Student: The target is an SCP2 domain-containing protein from Gammaproteobacteria.

Target sequence: MLTQFLADKSAEMAPHFQPAFLQRPQTNFQFIFDSGDPFYLEVDGASFKFTPGEIEQPTITLYIKDHATCWNLLDGSLDGMNAFMDGSYRADGNIVLSQLILYLFRSLEPVLNYEIQD

Starting minibinder: RKKIPFSELSDEQKEQVKEIFKQIRELVKVYEETGDDDLLKKLIDEIYNNPSFKEVKKLFDDN

The predicted pose of the binder on its target:
Amino acid sequence: MLTQFLADKSAEMAPHFQPAFLQRPQTNFQFIFDSGDPFYLEVDGASFKFTPGEIEQPTITLYIKDHATCWNLLDGSLDGMNAFMDGSYRADGNIVLSQLILYLFRSLEPVLNYEIQD
Amino acid sequence: RKKIPFSELSDEQKEQVKEIFKQIRELVKVYEETGDDDLLKKLIDEIYNNPSFKEVKKLFDDN
């Protein structure tokens, strides 16, 4: 079920949530897929929620090949800039925001990974 | 809601998009090194307000 899958993904992604990449505290992302049911992401300050379906007035709409591509973009295993240039990732809205969302949940090479054990 | 694919952009528009992407990569690298949220927001705002990207921003922002 998409609802349960999104809940599981949200729990997995929550430790990596980095809202500093967003210029506004309330930002809503619509995801539309060539293959797969749509869902949207609502960000409100330090919280976020993924929901099946379509939201009325998203901040930006993102068009992606399928769900798997979306998760690879969000976790950083697929480069968002190359995906935009080859057409597998497209946006209706601010092009800068279309790239910034891809860092929102990314496990970046965090400043604190191995060095933190200190 | 018509999306202009990258392949249909003019050469000038493609270069503006590539320059935007380069600046985003640079600010992400700065954030990885500093962890400074305020600096990150400032650098992002500088990209949003850069007049050199006006034409590309109009194409995607539905101005």
């Amino acid at each position: 079920m998409l609802t349960q899958f999104l809940a599981d993904k949200s729990a997995e992604m929550a430790p990596h949530f980095q809202p500093a990449f967003l210029q506004r505290p309330q930002t809503n992302f619509q995801f539309i897929f060539d293959s797969g049911d749509p869902f949207y992401l609502e960000v409100d300050g330090a919280s976020f929620k993924f929901t099946p379906g379509e939201i009325e007035q998203p901040t930006i709409t993102l068009y992606i090949k399928d769900h798997a591509t979306c998760w690879n973009l969000l976790d950083g295993s697929l480069d968002g800039m190359n995906a935009f240039m080859d057409g597998s990732y497209r946006a209706d809205g601010n092009i800068v925001l279309s790239q910034l969302i891809l860092y929102l949940f990314r496990s970046l090479e965090p400043v604190l990974n191995y060095e933190i054990q200190d | 809601r018509k999306k202009i694919p990258f392949s249909e952009l003019s050469d000038e528009q493609k270069e503006q998009v590539k320059e935007i992407f380069k600046q985003i990569r640079e600010l992400v690298k700065v954030y990885e090194e500093t962890g400074d949220d305020d600096l990150l927001k400032k650098l992002i705002d500088e990209i949003y307000n850069n007049p050199s990207f006006k034409e590309v921003k109009k194409l995607f922002d539905d101005n």

Tutor: All structures and effects on binding here are computed, so they are plausible guesses rather than measurements.

Student: The first variant has R25→H and F60→D. Binder R25 forms a salt bridge with target D79 and touches M81, while binder F60 lies against target F84 and I95 and bonds to G93 backbone to backbone. What happens?

Tutor: The pair is predicted to be neutral, so the starting design stays the reference. H25 loses the salt bridge, and D60 trades hydrophobic packing for a hydrogen bond to the target's N94 backbone. New contacts, from binder I4 to target A91 and binder V56 to target I95, may compensate.

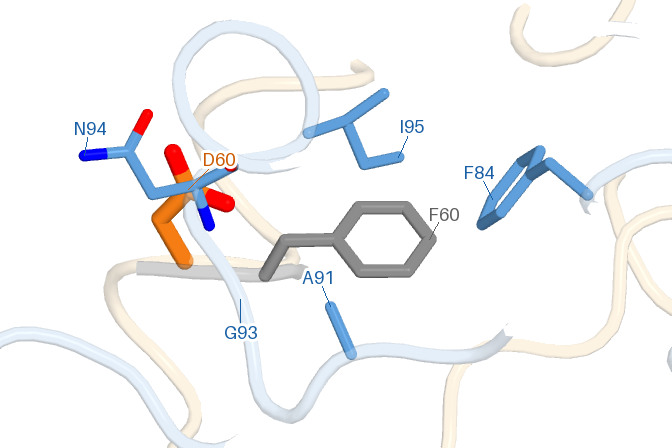
F60→D near target F84, N94 and I95, with the old side chain gray, the new one orange and target residues blue. Each close-up shows one of several predicted models, with close polar atoms joined by dashes; the text follows the consensus of the predictions, so the two can differ.

Student: What about I24→H with Y31→M? In helix 1, I24 touches target M81, V96 and Q99, and Y31 touches target F21.

Tutor: Predicted affinity is much lower. The binder cannot be placed reliably, so its new contacts are unknown. Polar histidine may suit that largely hydrophobic patch poorly, but either mutation could be responsible.

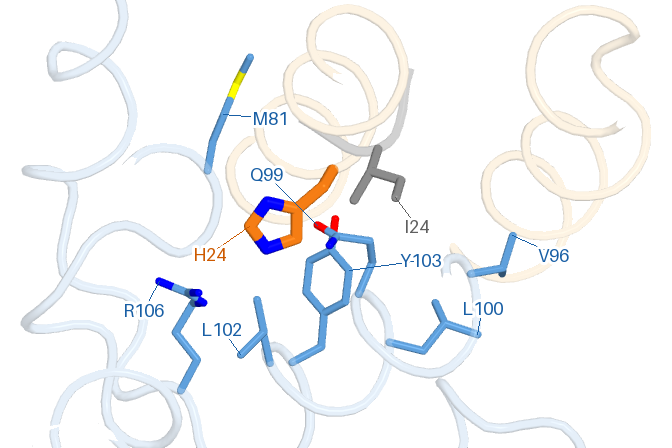
I24→H near target M81, V96 and Q99.

Student: And F6→I with K41→N? Loop residue F6 rests on target F84 and M85, while K41 in helix 2 hydrogen-bonds to target L22 and Q23.

Tutor: The calculation disfavors this variant. I6 keeps both partners, and N41 bonds to Q23 but not L22. Isoleucine may cover the patch less well than an aromatic ring, though the mutations' effects cannot be separated.

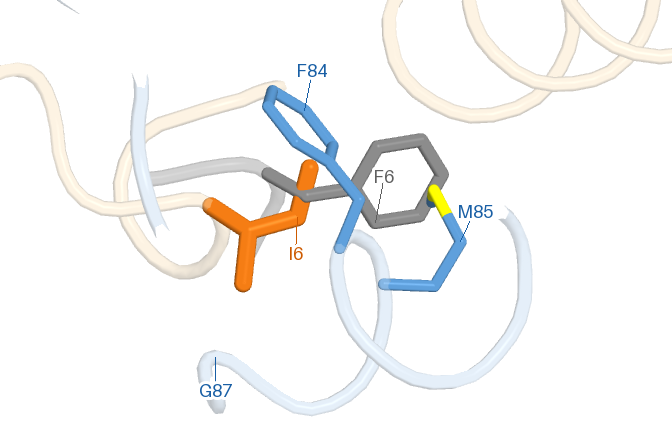
F6→I beside target F84 and M85.

Student: How do L40→I and D61→N fare? L40 in helix 2 contacts target A20 and F21, and D61, near the binder's end, hydrogen-bonds to target N94.

Tutor: Predicted affinity is about the same. I40 keeps those contacts, and N61 bonds to target D92 instead, so one polar contact apparently substitutes for another.

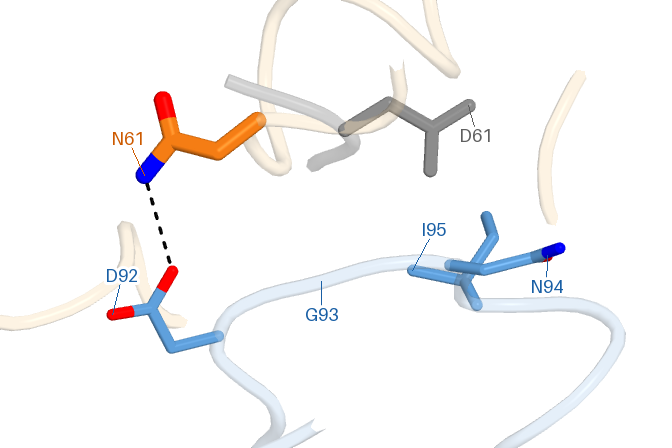
D61→N near target D92 and N94.

Student: Take R1→K and I44→V. R1 touches and hydrogen-bonds to target Y63, and I44 in helix 2 meets target F21, Q23 and L100.

Tutor: The modelled interface holds level. K1 only grazes target D92, and the shorter V44 keeps Q23 and L100 but loses target F21. The lost contacts may be minor, or offset by a new bond from binder K41 to the target's A20 backbone.

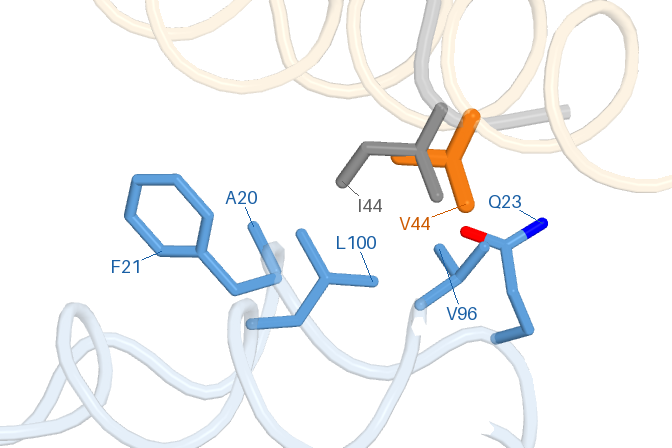
I44→V among target F21, Q23 and L100.

Student: What of I24→W and Y48→Q? I24 sits against target M81, V96 and Q99, and Y48 in helix 2 against target Q23, N94 and V96.

Tutor: Together they are predicted to be strongly deleterious. W24 additionally reaches target F21, L100 and Y103, and Q48 bonds to N94, but binder I44 loses target L100. The contacts alone don't explain so large a drop. Tryptophan may crowd the site, or the tyrosine ring may be missed.

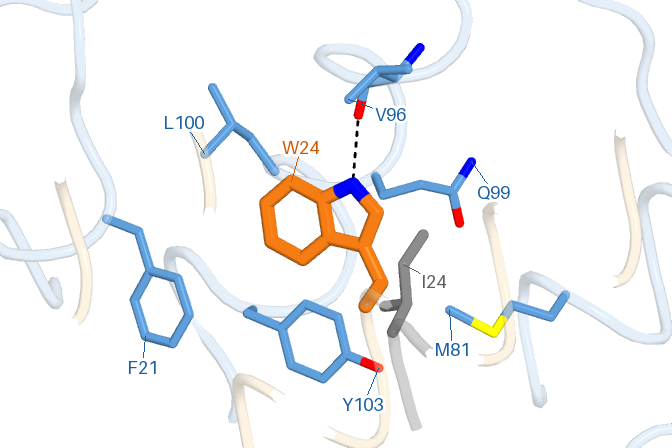
I24→W amid target M81, V96, L100 and Y103.

Student: And F6→A with I44→Q? F6 covers target F84 and M85, and I44 touches target F21, Q23 and L100.

Tutor: The modelled interface deteriorates. A6 retains only F84, while Q44 replaces packing against target F21 with a bond to its backbone. Both mutations remove hydrophobic surface, which probably costs more than that bond returns.

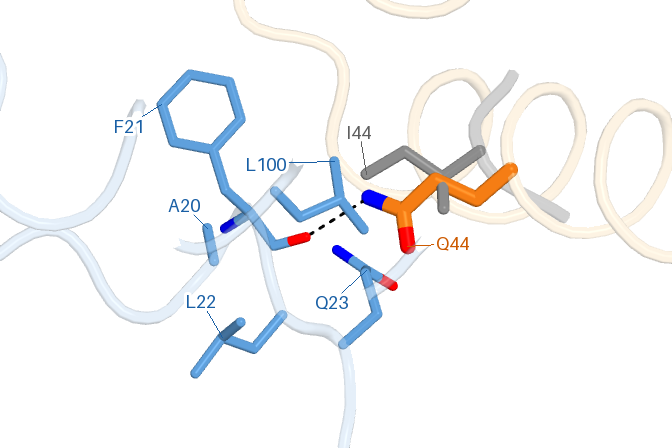
I44→Q beside target F21, Q23 and L100.

Student: Suppose helix 1 carries F21→Y and R25→K. Binder F21 contacts target M81, F84, I95 and Q99, and R25 pairs with target D79.

Tutor: The calculation has no real preference. Y21 leaves F84 and I95 and hydrogen-bonds to D79, which K25 now hardly reaches. The new bond, with more binder residues settling on target M81, may balance the losses.

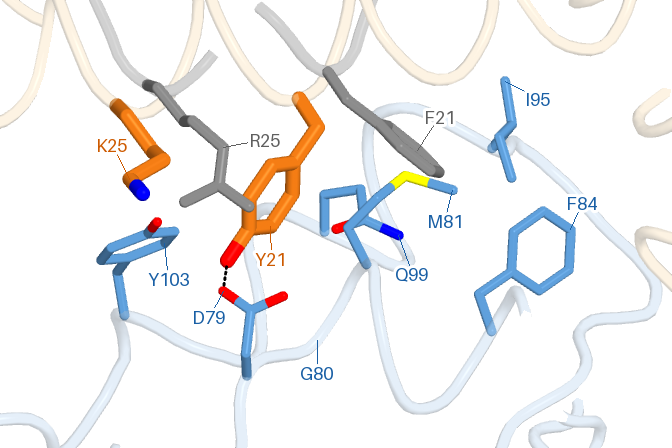
F21→Y and R25→K around target D79, M81 and F84.

Student: What about K3→P and K57→Q? K3, in the opening loop, touches target Y63 and bonds through its backbone to target R90. K57 in helix 3 has no lasting target contact.

Tutor: Predicted affinity is higher, and this variant becomes the reference. P3 lies along target strand residues Y63, R90, A91 and D92. Q57 touches target N94 and bonds to the backbone of G93 and I95. Proline may stiffen the loop while glutamine anchors helix 3, but neither can be credited alone.

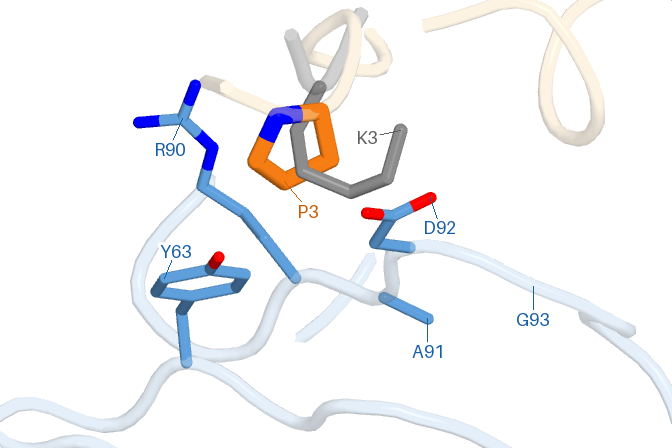
K3→P against target Y63, R90, A91 and D92.

Student: On that reference, what do F21→I and F60→W do? Binder F21 now touches target M81, F84 and Q99, and F60 in helix 3 touches target F84 and I95.

Tutor: They are heavily disfavored by the calculation. Both positions lose F84, although W60 keeps I95 and bonds to the target's A91 backbone. Earlier variants tolerate losing F84 from either position, so losing it from both may be the trouble.

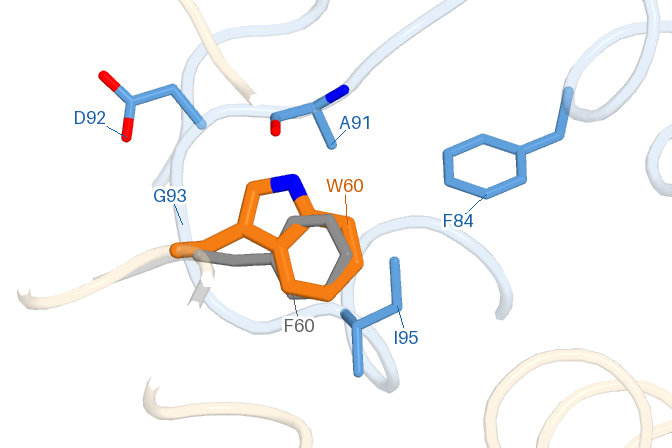
F60→W near target F84, A91 and I95.

Student: And I47→L with F60→T? I47 in helix 2 just brushes target V96, while F60 rests on target F84 and I95.

Tutor: Predicted affinity is lower. L47 gains firmer contact with V96, and T60 keeps I95 and bonds to the target's G93 backbone, but gives up F84. Binder Q57 loses its own bond to G93. Since aspartate at 60 is tolerated in the starting design, these surrounding changes may matter as much as the missing ring.

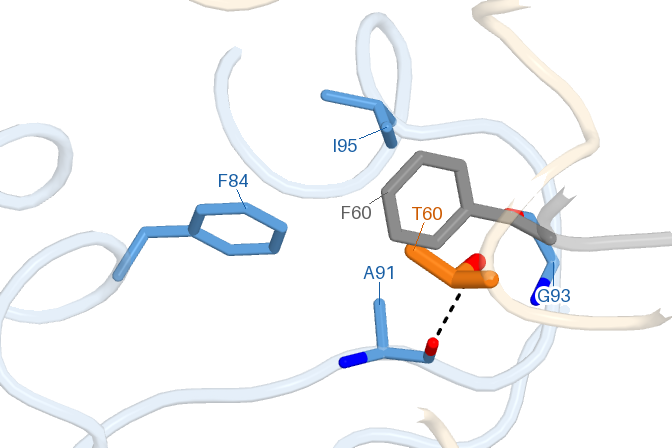
F60→T near target F84, G93 and I95.

Student: How about I24→Y and R25→H? I24 meets target M81, V96 and Q99, and R25 meets target D79 and M81.

Tutor: This pair is predicted to be deleterious. Y24 reaches target L100 and Y103 and bonds to the Q99 backbone but leaves V96, and H25 lacks the salt bridge. H25 also appears in a neutral variant, so suspicion falls on the ring at 24.

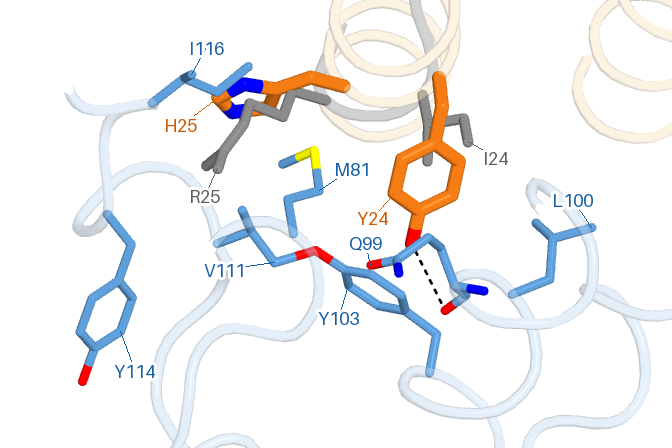
I24→Y and R25→H by target M81, Q99, L100 and Y103.

Student: Consider P3→N and D37→L. P3 lines target Y63 and R90 through D92, and D37 in helix 2 touches target A20.

Tutor: Predicted affinity hardly moves. N3 keeps Y63 and hydrogen-bonds to R90, while L37 only skims A20. Those bonds, or a new salt bridge from binder E32 to target R106, may make up for proline's packing. The reference keeps P3.

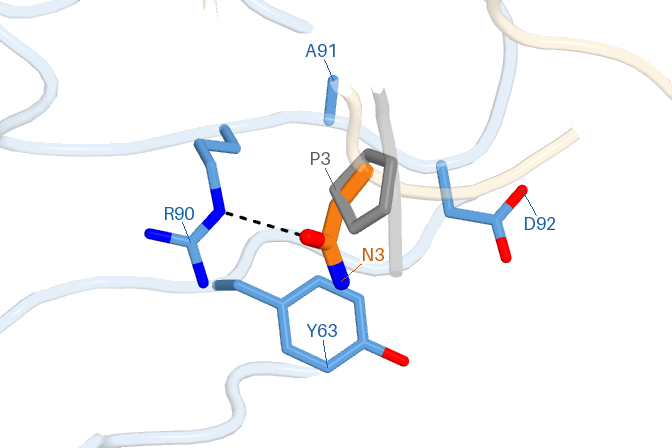
P3→N beside target Y63 and R90.

Student: What happens with E32→I and L40→P? E32 in helix 1 scarcely reaches target L108, and L40 lies on target A20 and F21.

Tutor: Here the modelled interface deteriorates. I32 settles against L108, but P40 makes no stable contact, and binder I44 also loses target F21. Proline lacks a backbone amide hydrogen and plausibly distorts helix 2.

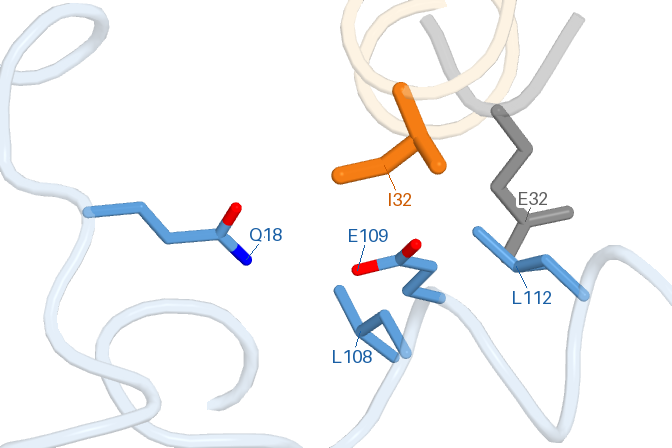
E32→I near target L108.

Student: And P5→L with R25→K? Loop residue P5 is in faint contact with target R90, and R25 engages target D79 and M81.

Tutor: They are predicted to be neutral. L5 rests against R90, and this time K25 preserves both the salt bridge and the M81 contact. Lysine seems able to stand in for arginine, while the added packing brings no evident gain.

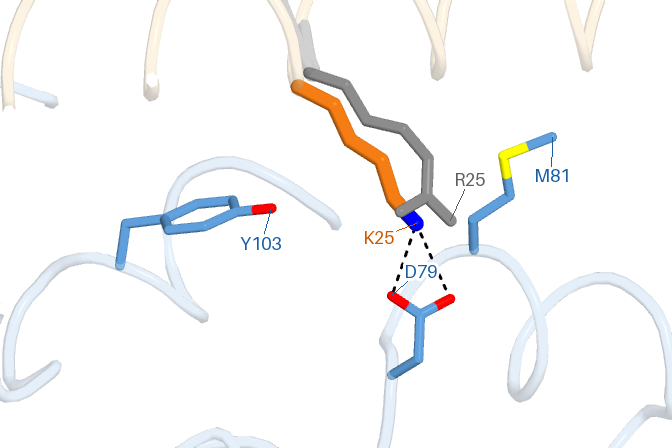
R25→K beside target D79 and M81.

Student: What about K2→L and K41→A? Loop residue K2 grazes target R90, while K41 touches target A20 and bonds through its backbone to target Q23.

Tutor: The calculation favors this variant, making it the reference. L2 lies against target Y63 and R90, A41 hardly meets Q23, and binder F60 regains its backbone bond with target G93. Leucine plausibly suits the tyrosine ring and arginine's hydrocarbon stem, and it removes a positive charge near R90. Still, A41 may contribute too.

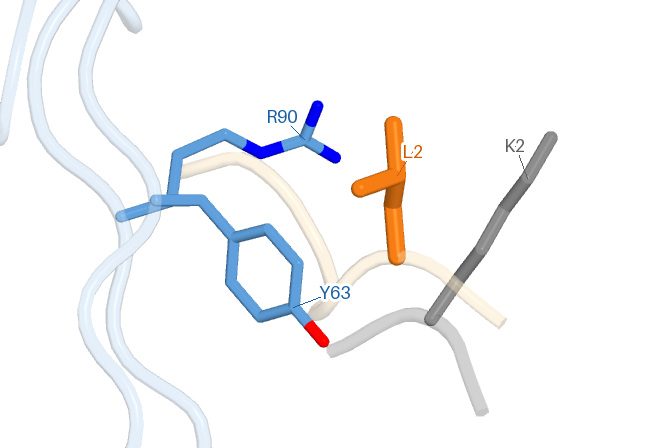
K2→L against target Y63 and R90.

Student: Which design is best overall?

Tutor: This reference, carrying K2→L, K3→P, K41→A and K57→Q. Its predicted affinity is much higher than the starting design's, and its interface is modelled with confidence.

Final sequence: RLPIPFSELSDEQKEQVKEIFKQIRELVKVYEETGDDDLLAKLIDEIYNNPSFKEVQKLFDDN

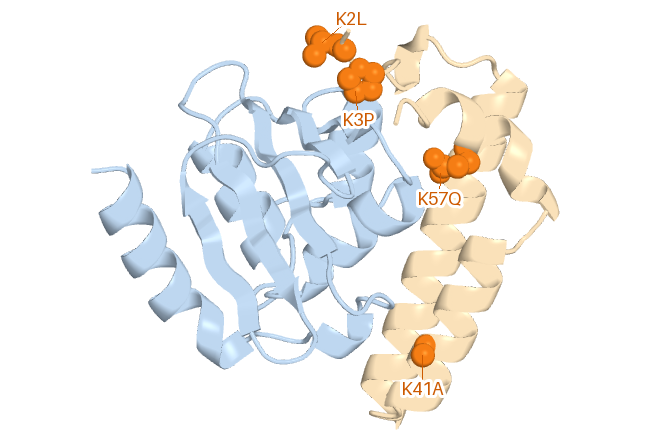
The whole final complex, with the target pale blue, the binder pale orange and side chains that differ from the start as orange spheres.

Student: So what does this target want from a binder?

Tutor: The predictions favor a hydrophobic face with well-fitted side chains, though paired mutations make each assignment an inference. Binder F6, F21 and F60 gather around target F84, with M81, M85 and I95 alongside. Medium aliphatic residues suit binder position 24, against target M81 and V96, and positions 40 and 44, around target F21. At the edges, the calculation favors binder L2 and P3 on target Y63 and R90, accompanied by a small residue at 41 and a glutamine at 57 that bonds to the target's backbone. Binder positions 1, 5, 25, 37 and 61 appear more forgiving.

The predictions argue against rings at binder position 24, proline within helix 2, smaller side chains at 6, and giving up target F84 from binder positions 21 and 60 together. Extra contacts or hydrogen bonds do not by themselves mean higher predicted affinity.